User: The target is a head decoration protein, a kind of protein that sits on the outside of a phage capsid.

Target sequence: MFIPIKSTDGAMTPFEYIEAAAGTYQVGQLLNVTDGKLAAIAADQATTPPYVCMQSGTVAAGELLAVTRVQGKYTFETELAAAAAAVKVGTKIQVASGGLKAKYVTGASDAAVPGTFEVVSLEGTAAGSMIRGRFV

Starting minibinder, 63 residues: SRDKDLARLAAEVLGISEEEALEAVRKLGLADVAEAIFSRVLNSDSELTRRAFKEVDRIFSSQ

The predicted pose of the binder on its target:
């Protein structure tokens, strides 16, 4: 999960209650808006997701989900989805498919495909390692 | 129950009795009390913040 551990203004953005596609969601899950509804992230994503889920549970069609806006003021703590020896402080990485972990994505010839999650500290580079970052 | 489990966390984080926290959960609902917990732990001890988010996930997912 993406856990907001710090905010530069000392505040959490108020929760919004937004209609979500039917499904199961977790607190700390990053979400997209697709066809006017919150939806899970379906692929590794280079762009900043607009919302982070603030509840866990299953929602039916037409039900609302408690979320807050993803903002650059937050330092998020999360896990690396896969081992990534190249990740350092300052590396800009993606949100992994599912929206629960961060991922160093590579393309052709193992070239980095950057995201908007800028690493500010890390405890390791193995899969499951705890890292901290901000969306830039 | 989810109400009692969240009330225990709220009592610890907000510094109120479990009875007061349980009343708040029942009046305001799980999500609003979780917002109060998360707002209190933000910029505090990151271990406490991590624990609060994981406990809320566990509580909400227990049904």
């Amino acid at each position: 999960m993406f856990i907001p551990i710090k905010s530069t203004d000392g505040a959490m953005t108020p929760f919004e209650y937004i209609e979500a596609a039917a499904g199961t969601y977790q607190v700390g899950q990053l979400l997209n808006v697709t066809d006017g509804k919150l939806a899970a992230i379906a692929a590794d994503q280079a762009t900043t997701p607009p919302y982070v889920c603030m509840q866990s549970g299953t929602v039916a069609a037409g039900e609302l989900l408690a979320v807050t806006r993803v903002q650059g003021k937050y330092t998020f703590e999360t896990e690396l989805a896969a081992a990534a020896a190249a990740v350092k402080v300052g590396t800009k990485i993606q949100v992994a498919s599912g929206g629960l972990k961060a991922k160093y994505v590579t393309g052709a010839s193992d070239a980095a495909v950057p995201g908007t999650f800028e690493v500010v500290s890390l405890e390791g580079t193995a899969a499951g390692s705890m890292i901290r970052g901000r969306f830039v | 129950s989810r109400d009692k489990d969240l009330a225990r966390l709220a009592a610890e984080v907000l510094g109120i009795s479990e009875e007061e926290a349980l009343e708040a959960v029942r009046k305001l609902g799980l999500a609003d009390v979780a917002e109060a917990i998360f707002s209190r732990v933000l910029n505090s001890d990151s271990e406490l913040t991590r624990r609060a988010f994981k406990e809320v996930d566990r509580i909400f997912s227990s049904q």

What is the site like?

Model: Every structure and binding outcome here is computed, and none comes from an experiment. The site spans strands and loops, with hydrophobic target residues such as I3, I5, M12, F15, V27 and M54 alongside polar ones such as S56 and E77. The binder meets it with helices 3 and 4 and adjoining loops.

User: What does S61L do?

Model: Predicted affinity stays about the same. In the binder's terminal loop, serine only grazes target S56, while leucine rests against it to no evident benefit. The starting sequence remains the working design.

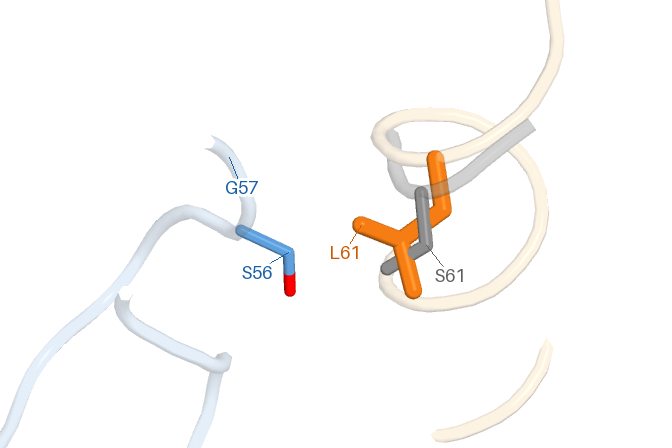
S61L near target S56 and G57, with the old side chain gray, the new one orange and target residues blue. Only one of the repeated predictions is pictured each time, with dashes for its possible hydrogen bonds; only those that persist from model to model count as bonds in the text.

User: And E35V?

Model: This mutant ranks lower. The helix 3 glutamate lies against target F15, but valine yields no reliable model of the complex, so its contacts are unknown.

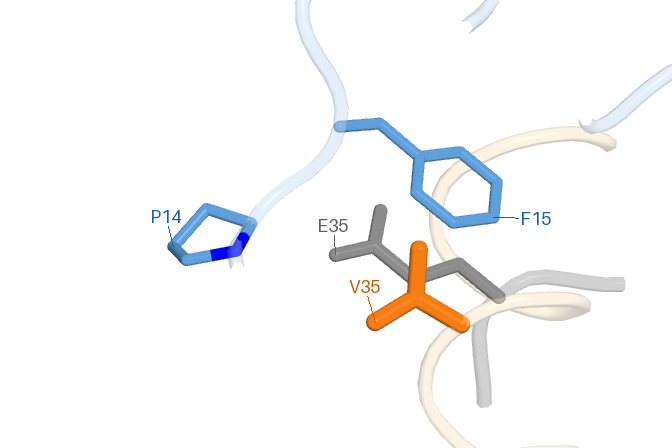
E35V beside target P14 and F15.

User: How does F38W fare?

Model: It is predicted to bind worse. Phenylalanine on helix 3 nestles among target M12, F15, V27 and M54. Tryptophan may be too bulky there, though the mutant's placement is too uncertain to confirm that.

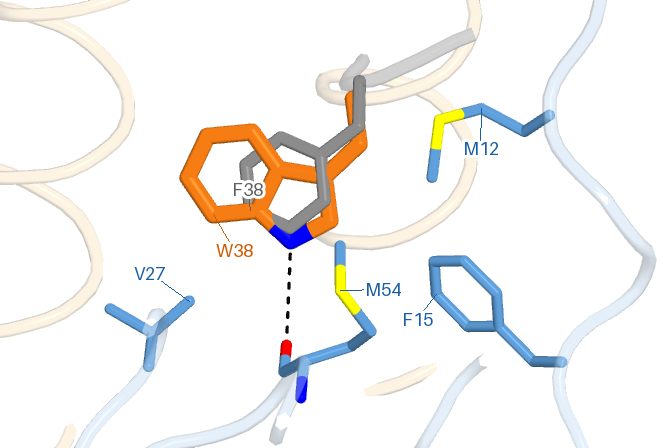
F38W among target M12, F15, V27 and M54.

User: What about L42F?

Model: The ranking is essentially unchanged. The loop leucine touches target I5, K6, S7, A11 and M12. Phenylalanine adds target P4, G10 and Y74, suggesting room for a ring but little reward, and leucine stays.

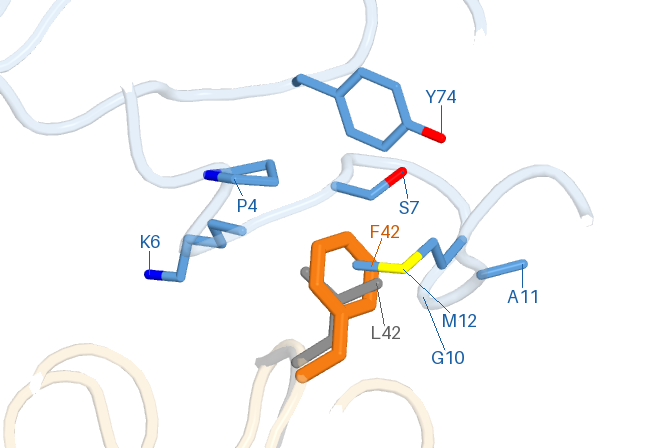
L42F with target P4, K6, S7, M12 and Y74.

User: And N43W with F53W?

Model: The modelled interaction gets weaker. Binder N43, in a loop, hydrogen-bonds to the backbone of target I5 and S7, while binder F53 on helix 4 covers target I3, P4, V27 and M54. The mutant cannot be placed reliably, and neither mutation can be singled out.

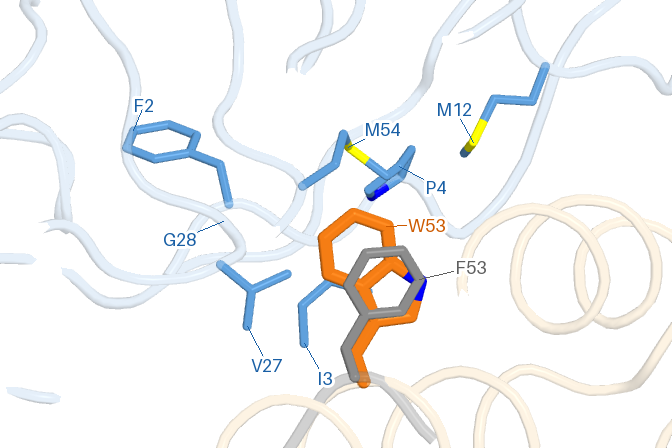
F53W, one of the pair, near target I3, P4, V27 and M54.

User: What happens with S61K?

Model: Predicted affinity rises sharply, and this becomes the working design. Lysine lies against target S56, which serine hardly reaches. Elsewhere, binder A31 gains contact with target Y17, and binder F38 loses target V27. These small shifts do not readily explain so large a gain.

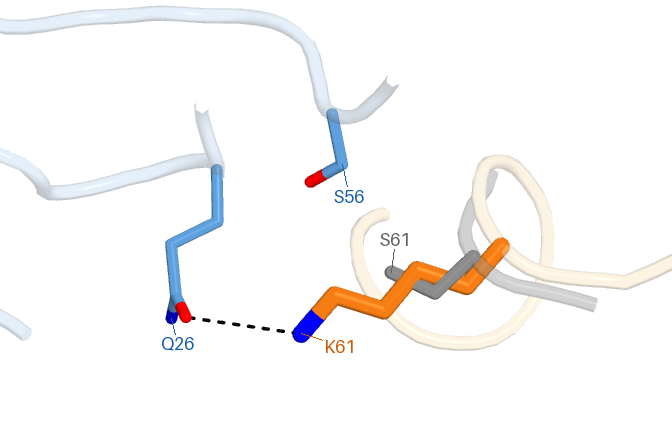
S61K beside target Q26 and S56.

User: Then K61M?

Model: The mutant ranks far lower. Methionine still touches target S56, while binder A31 loses target Y17. Since methionine is similarly long but neutral, lysine's positive charge may be what matters.

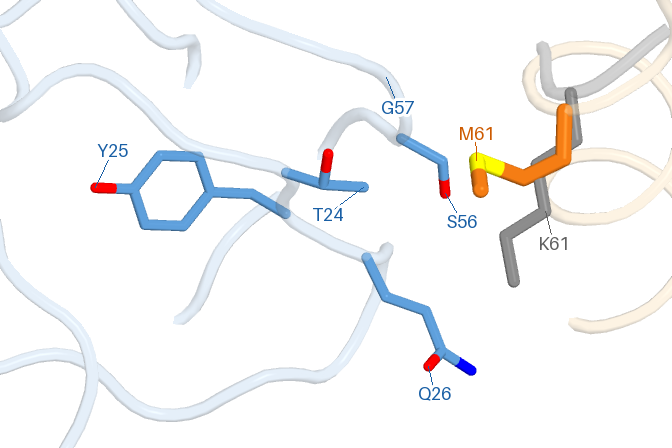
K61M near target Q26, S56 and G57.

User: What does E35M do?

Model: Predicted affinity falls. In the working design, the glutamate both touches target F15 and hydrogen-bonds to its backbone. Methionine contacts target P14 and F15 but loses that bond, a plausible cost. Binder A31 also parts from target Y17.

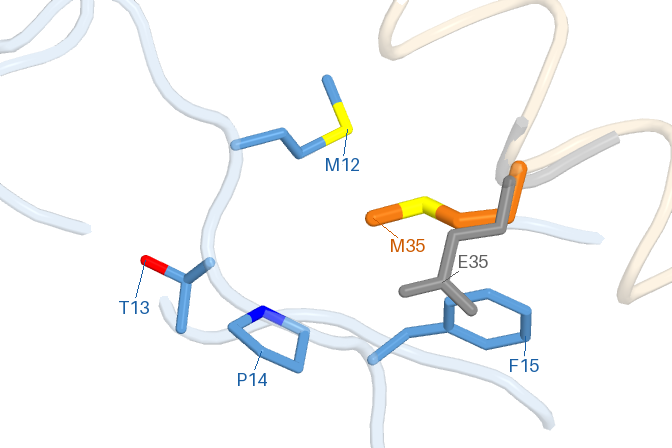
E35M alongside target M12, P14 and F15.

User: How about S39L?

Model: It is predicted to bind worse. Either residue on helix 3 only brushes target M12, and binder K61 gains contact with target Q26, so the contacts leave the decline unexplained.

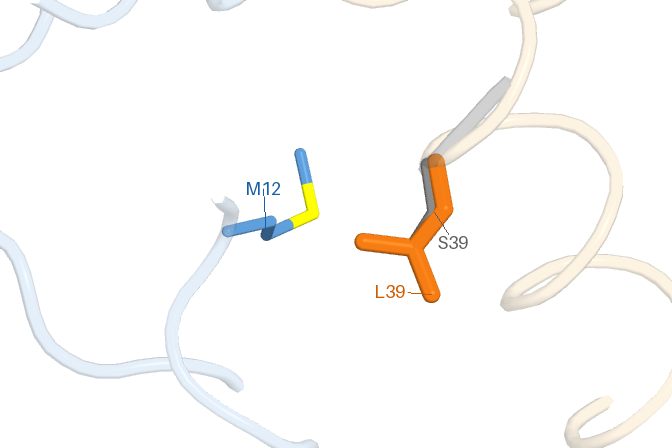
S39L next to target M12.

User: And K61Y?

Model: The modelled interaction gets much weaker. Tyrosine keeps the contact with target S56, adds target T24 and G57, and hydrogen-bonds to the backbone of target Y25. The extra contacts apparently cannot replace lysine's charge.

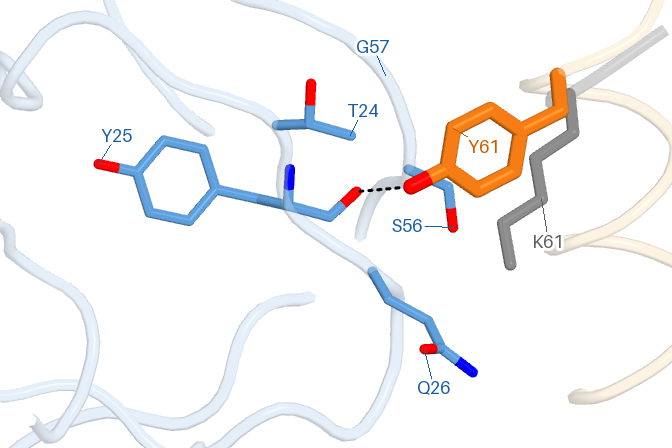
K61Y with target T24, Y25, S56 and G57.

User: What about E35M together with T49Y?

Model: The pair ranks lower. Methionine again gives up the hydrogen bond to target F15. On helix 4, tyrosine keeps threonine's contact with target I5 and hydrogen-bonds to target E77, while binder R50 leaves target I3 and gains a salt bridge to target E123. E35M alone also ranks lower, so tyrosine's own effect is unclear.

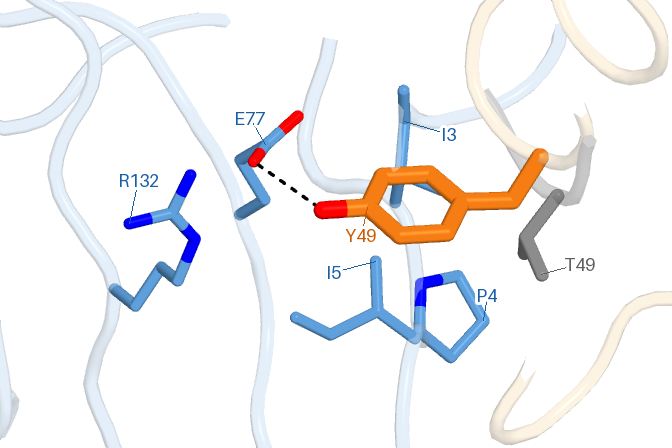
T49Y, one of the pair, near target I5, E77 and R132.

User: And T49E?

Model: Predicted affinity decreases steeply. Threonine sits against target I5, and glutamate against both I3 and I5. Holding a charge against these hydrophobic side chains, partly away from water, is probably costly.

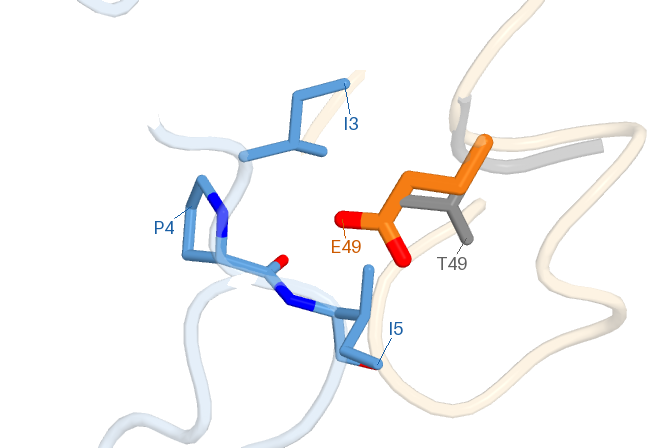
T49E beside target I3, P4 and I5.

User: How does A31V fare?

Model: It is predicted to bind far better and joins S61K in the working design. Alanine on helix 3 reaches only target Y17, whereas valine also meets target F15 and Q55, probably filling spare space with its branched, nonpolar side chain. Binder F38 and F60 both gain contact with target V27.

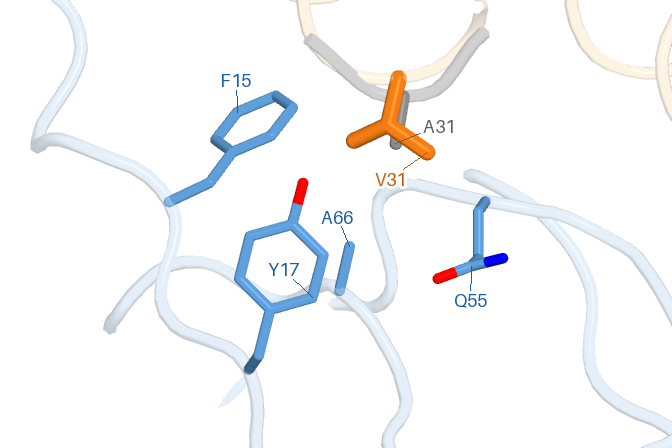
A31V among target F15, Y17, Q55 and A66.

User: What does F53W do alone?

Model: Predicted affinity holds about level, so it is not kept. Tryptophan adds target M1 and G28 to phenylalanine's contacts, but helix 3 loses some contacts with target F15 and Y17, perhaps cancelling any gain. This points to N43W as the liability in the earlier pair, although the working design has changed since.

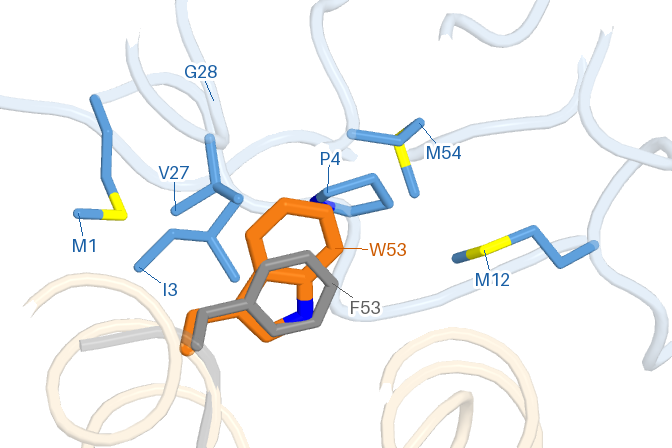
F53W with target M1, I3, P4, V27, G28 and M54.

User: And F60Y?

Model: It ranks about the same. Both rings, on helix 4, lie against target V27, Q55 and S56. Tyrosine adds a hydrogen bond to the backbone of target M54, which may merely replace one with water. Phenylalanine stays.

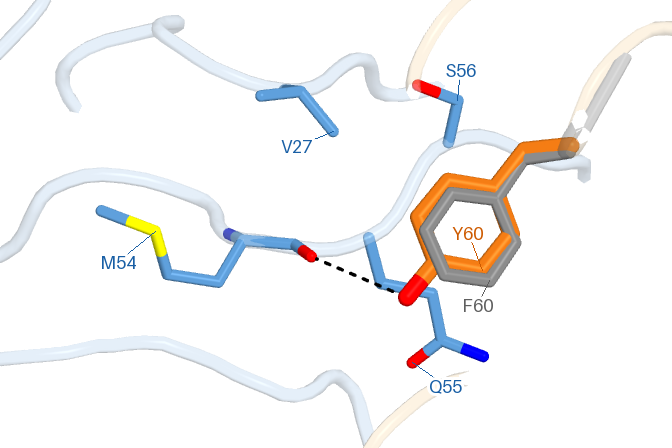
F60Y near target V27, M54, Q55 and S56.

User: What about L42M with R50F?

Model: Predicted affinity decreases. Methionine retains leucine's contacts and adds target P4 and Y74. On helix 4, phenylalanine keeps target I3 and reaches target M130. It removes arginine's charge from near target R132, but also the salt bridge to target E77. That lost bridge could be the cause, though neither mutation is seen alone.

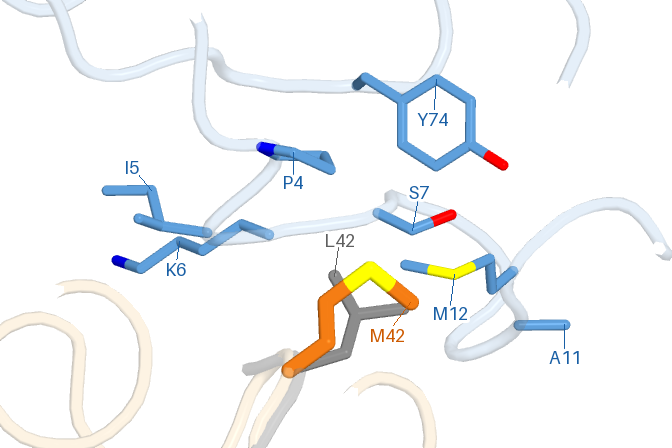
L42M, one of the pair, among target P4, I5, M12 and Y74.

User: How about V31I?

Model: The modelled interaction is about as strong as before, so valine stays. Isoleucine adds target A66 to the same neighbors, suggesting that valine already fills the useful space.

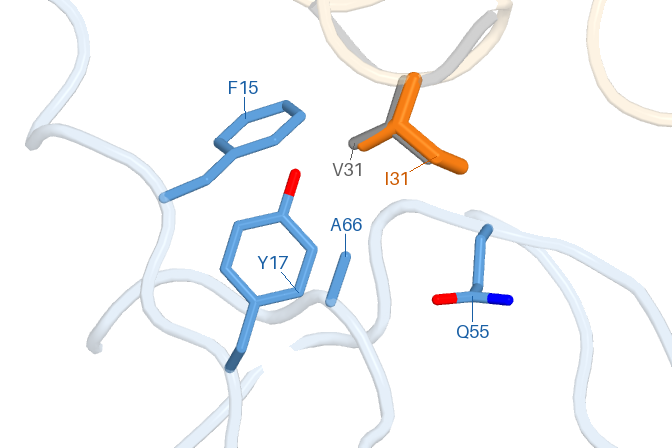
V31I beside target F15, Y17, Q55 and A66.

User: And S46P with F53Y?

Model: This mutant ranks higher, and both mutations enter the working design. At the start of helix 4, serine skims target I5 and E77, and proline skims target I5 and R132. Tyrosine keeps phenylalanine's partners, while binder F38 loses target M12 and binder D57 loses target V27. The contacts do not explain the gain. Proline can suit a helix's first turn, but neither mutation can be credited separately.

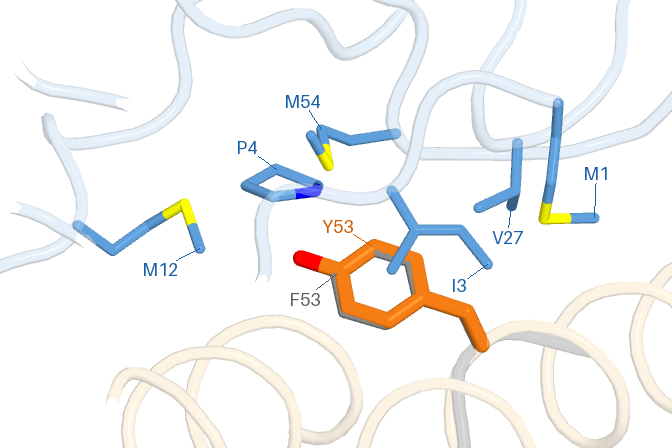
F53Y, one of the pair, near target I3, P4, V27 and M54.

User: Which design is best overall?

Model: The one carrying A31V, S46P, F53Y and S61K. It is predicted to bind far better than the start, with a confidently modelled interface.

Its sequence: SRDKDLARLAAEVLGISEEEALEAVRKLGLVDVAEAIFSRVLNSDPELTRRAYKEVDRIFKSQ

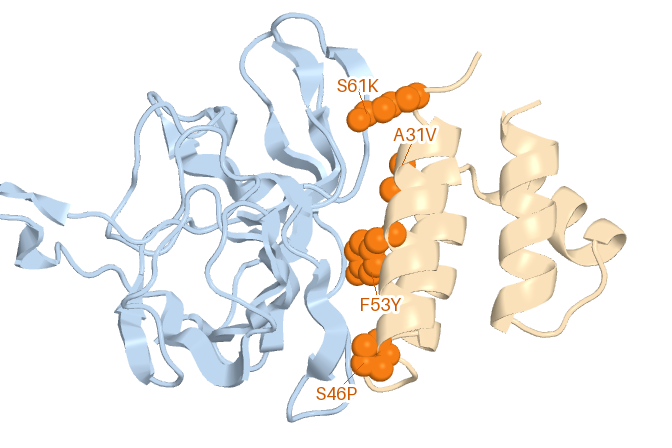
The whole final complex, with the target pale blue, the binder pale orange and side chains that differ from the start as orange spheres.

User: What does this target want from a binder?

Model: The predictions favor, most clearly, lysine at binder position 61, which in the final model touches target S56 and hydrogen-bonds to target Q26, and a branched hydrophobic residue at 31, against target F15 and Y17.

They also favor a nonpolar center, with phenylalanine at binder position 38, leucine or phenylalanine at 42, and aromatic rings at 53 and 60. Tyrosine at 53 does well when paired with proline at 46. Around that center, the best design keeps its polar links: binder E35 and N43 to the target backbone, binder R50 to target E77, and binder D57 to target S56.

On the binder, the predictions argue against glutamate at 49, valine or methionine at 35, tryptophan at 38, leucine at 39 and neutral replacements for lysine at 61. Extra contacts alone are a poor guide, since larger side chains often touch more of this target without raising predicted affinity.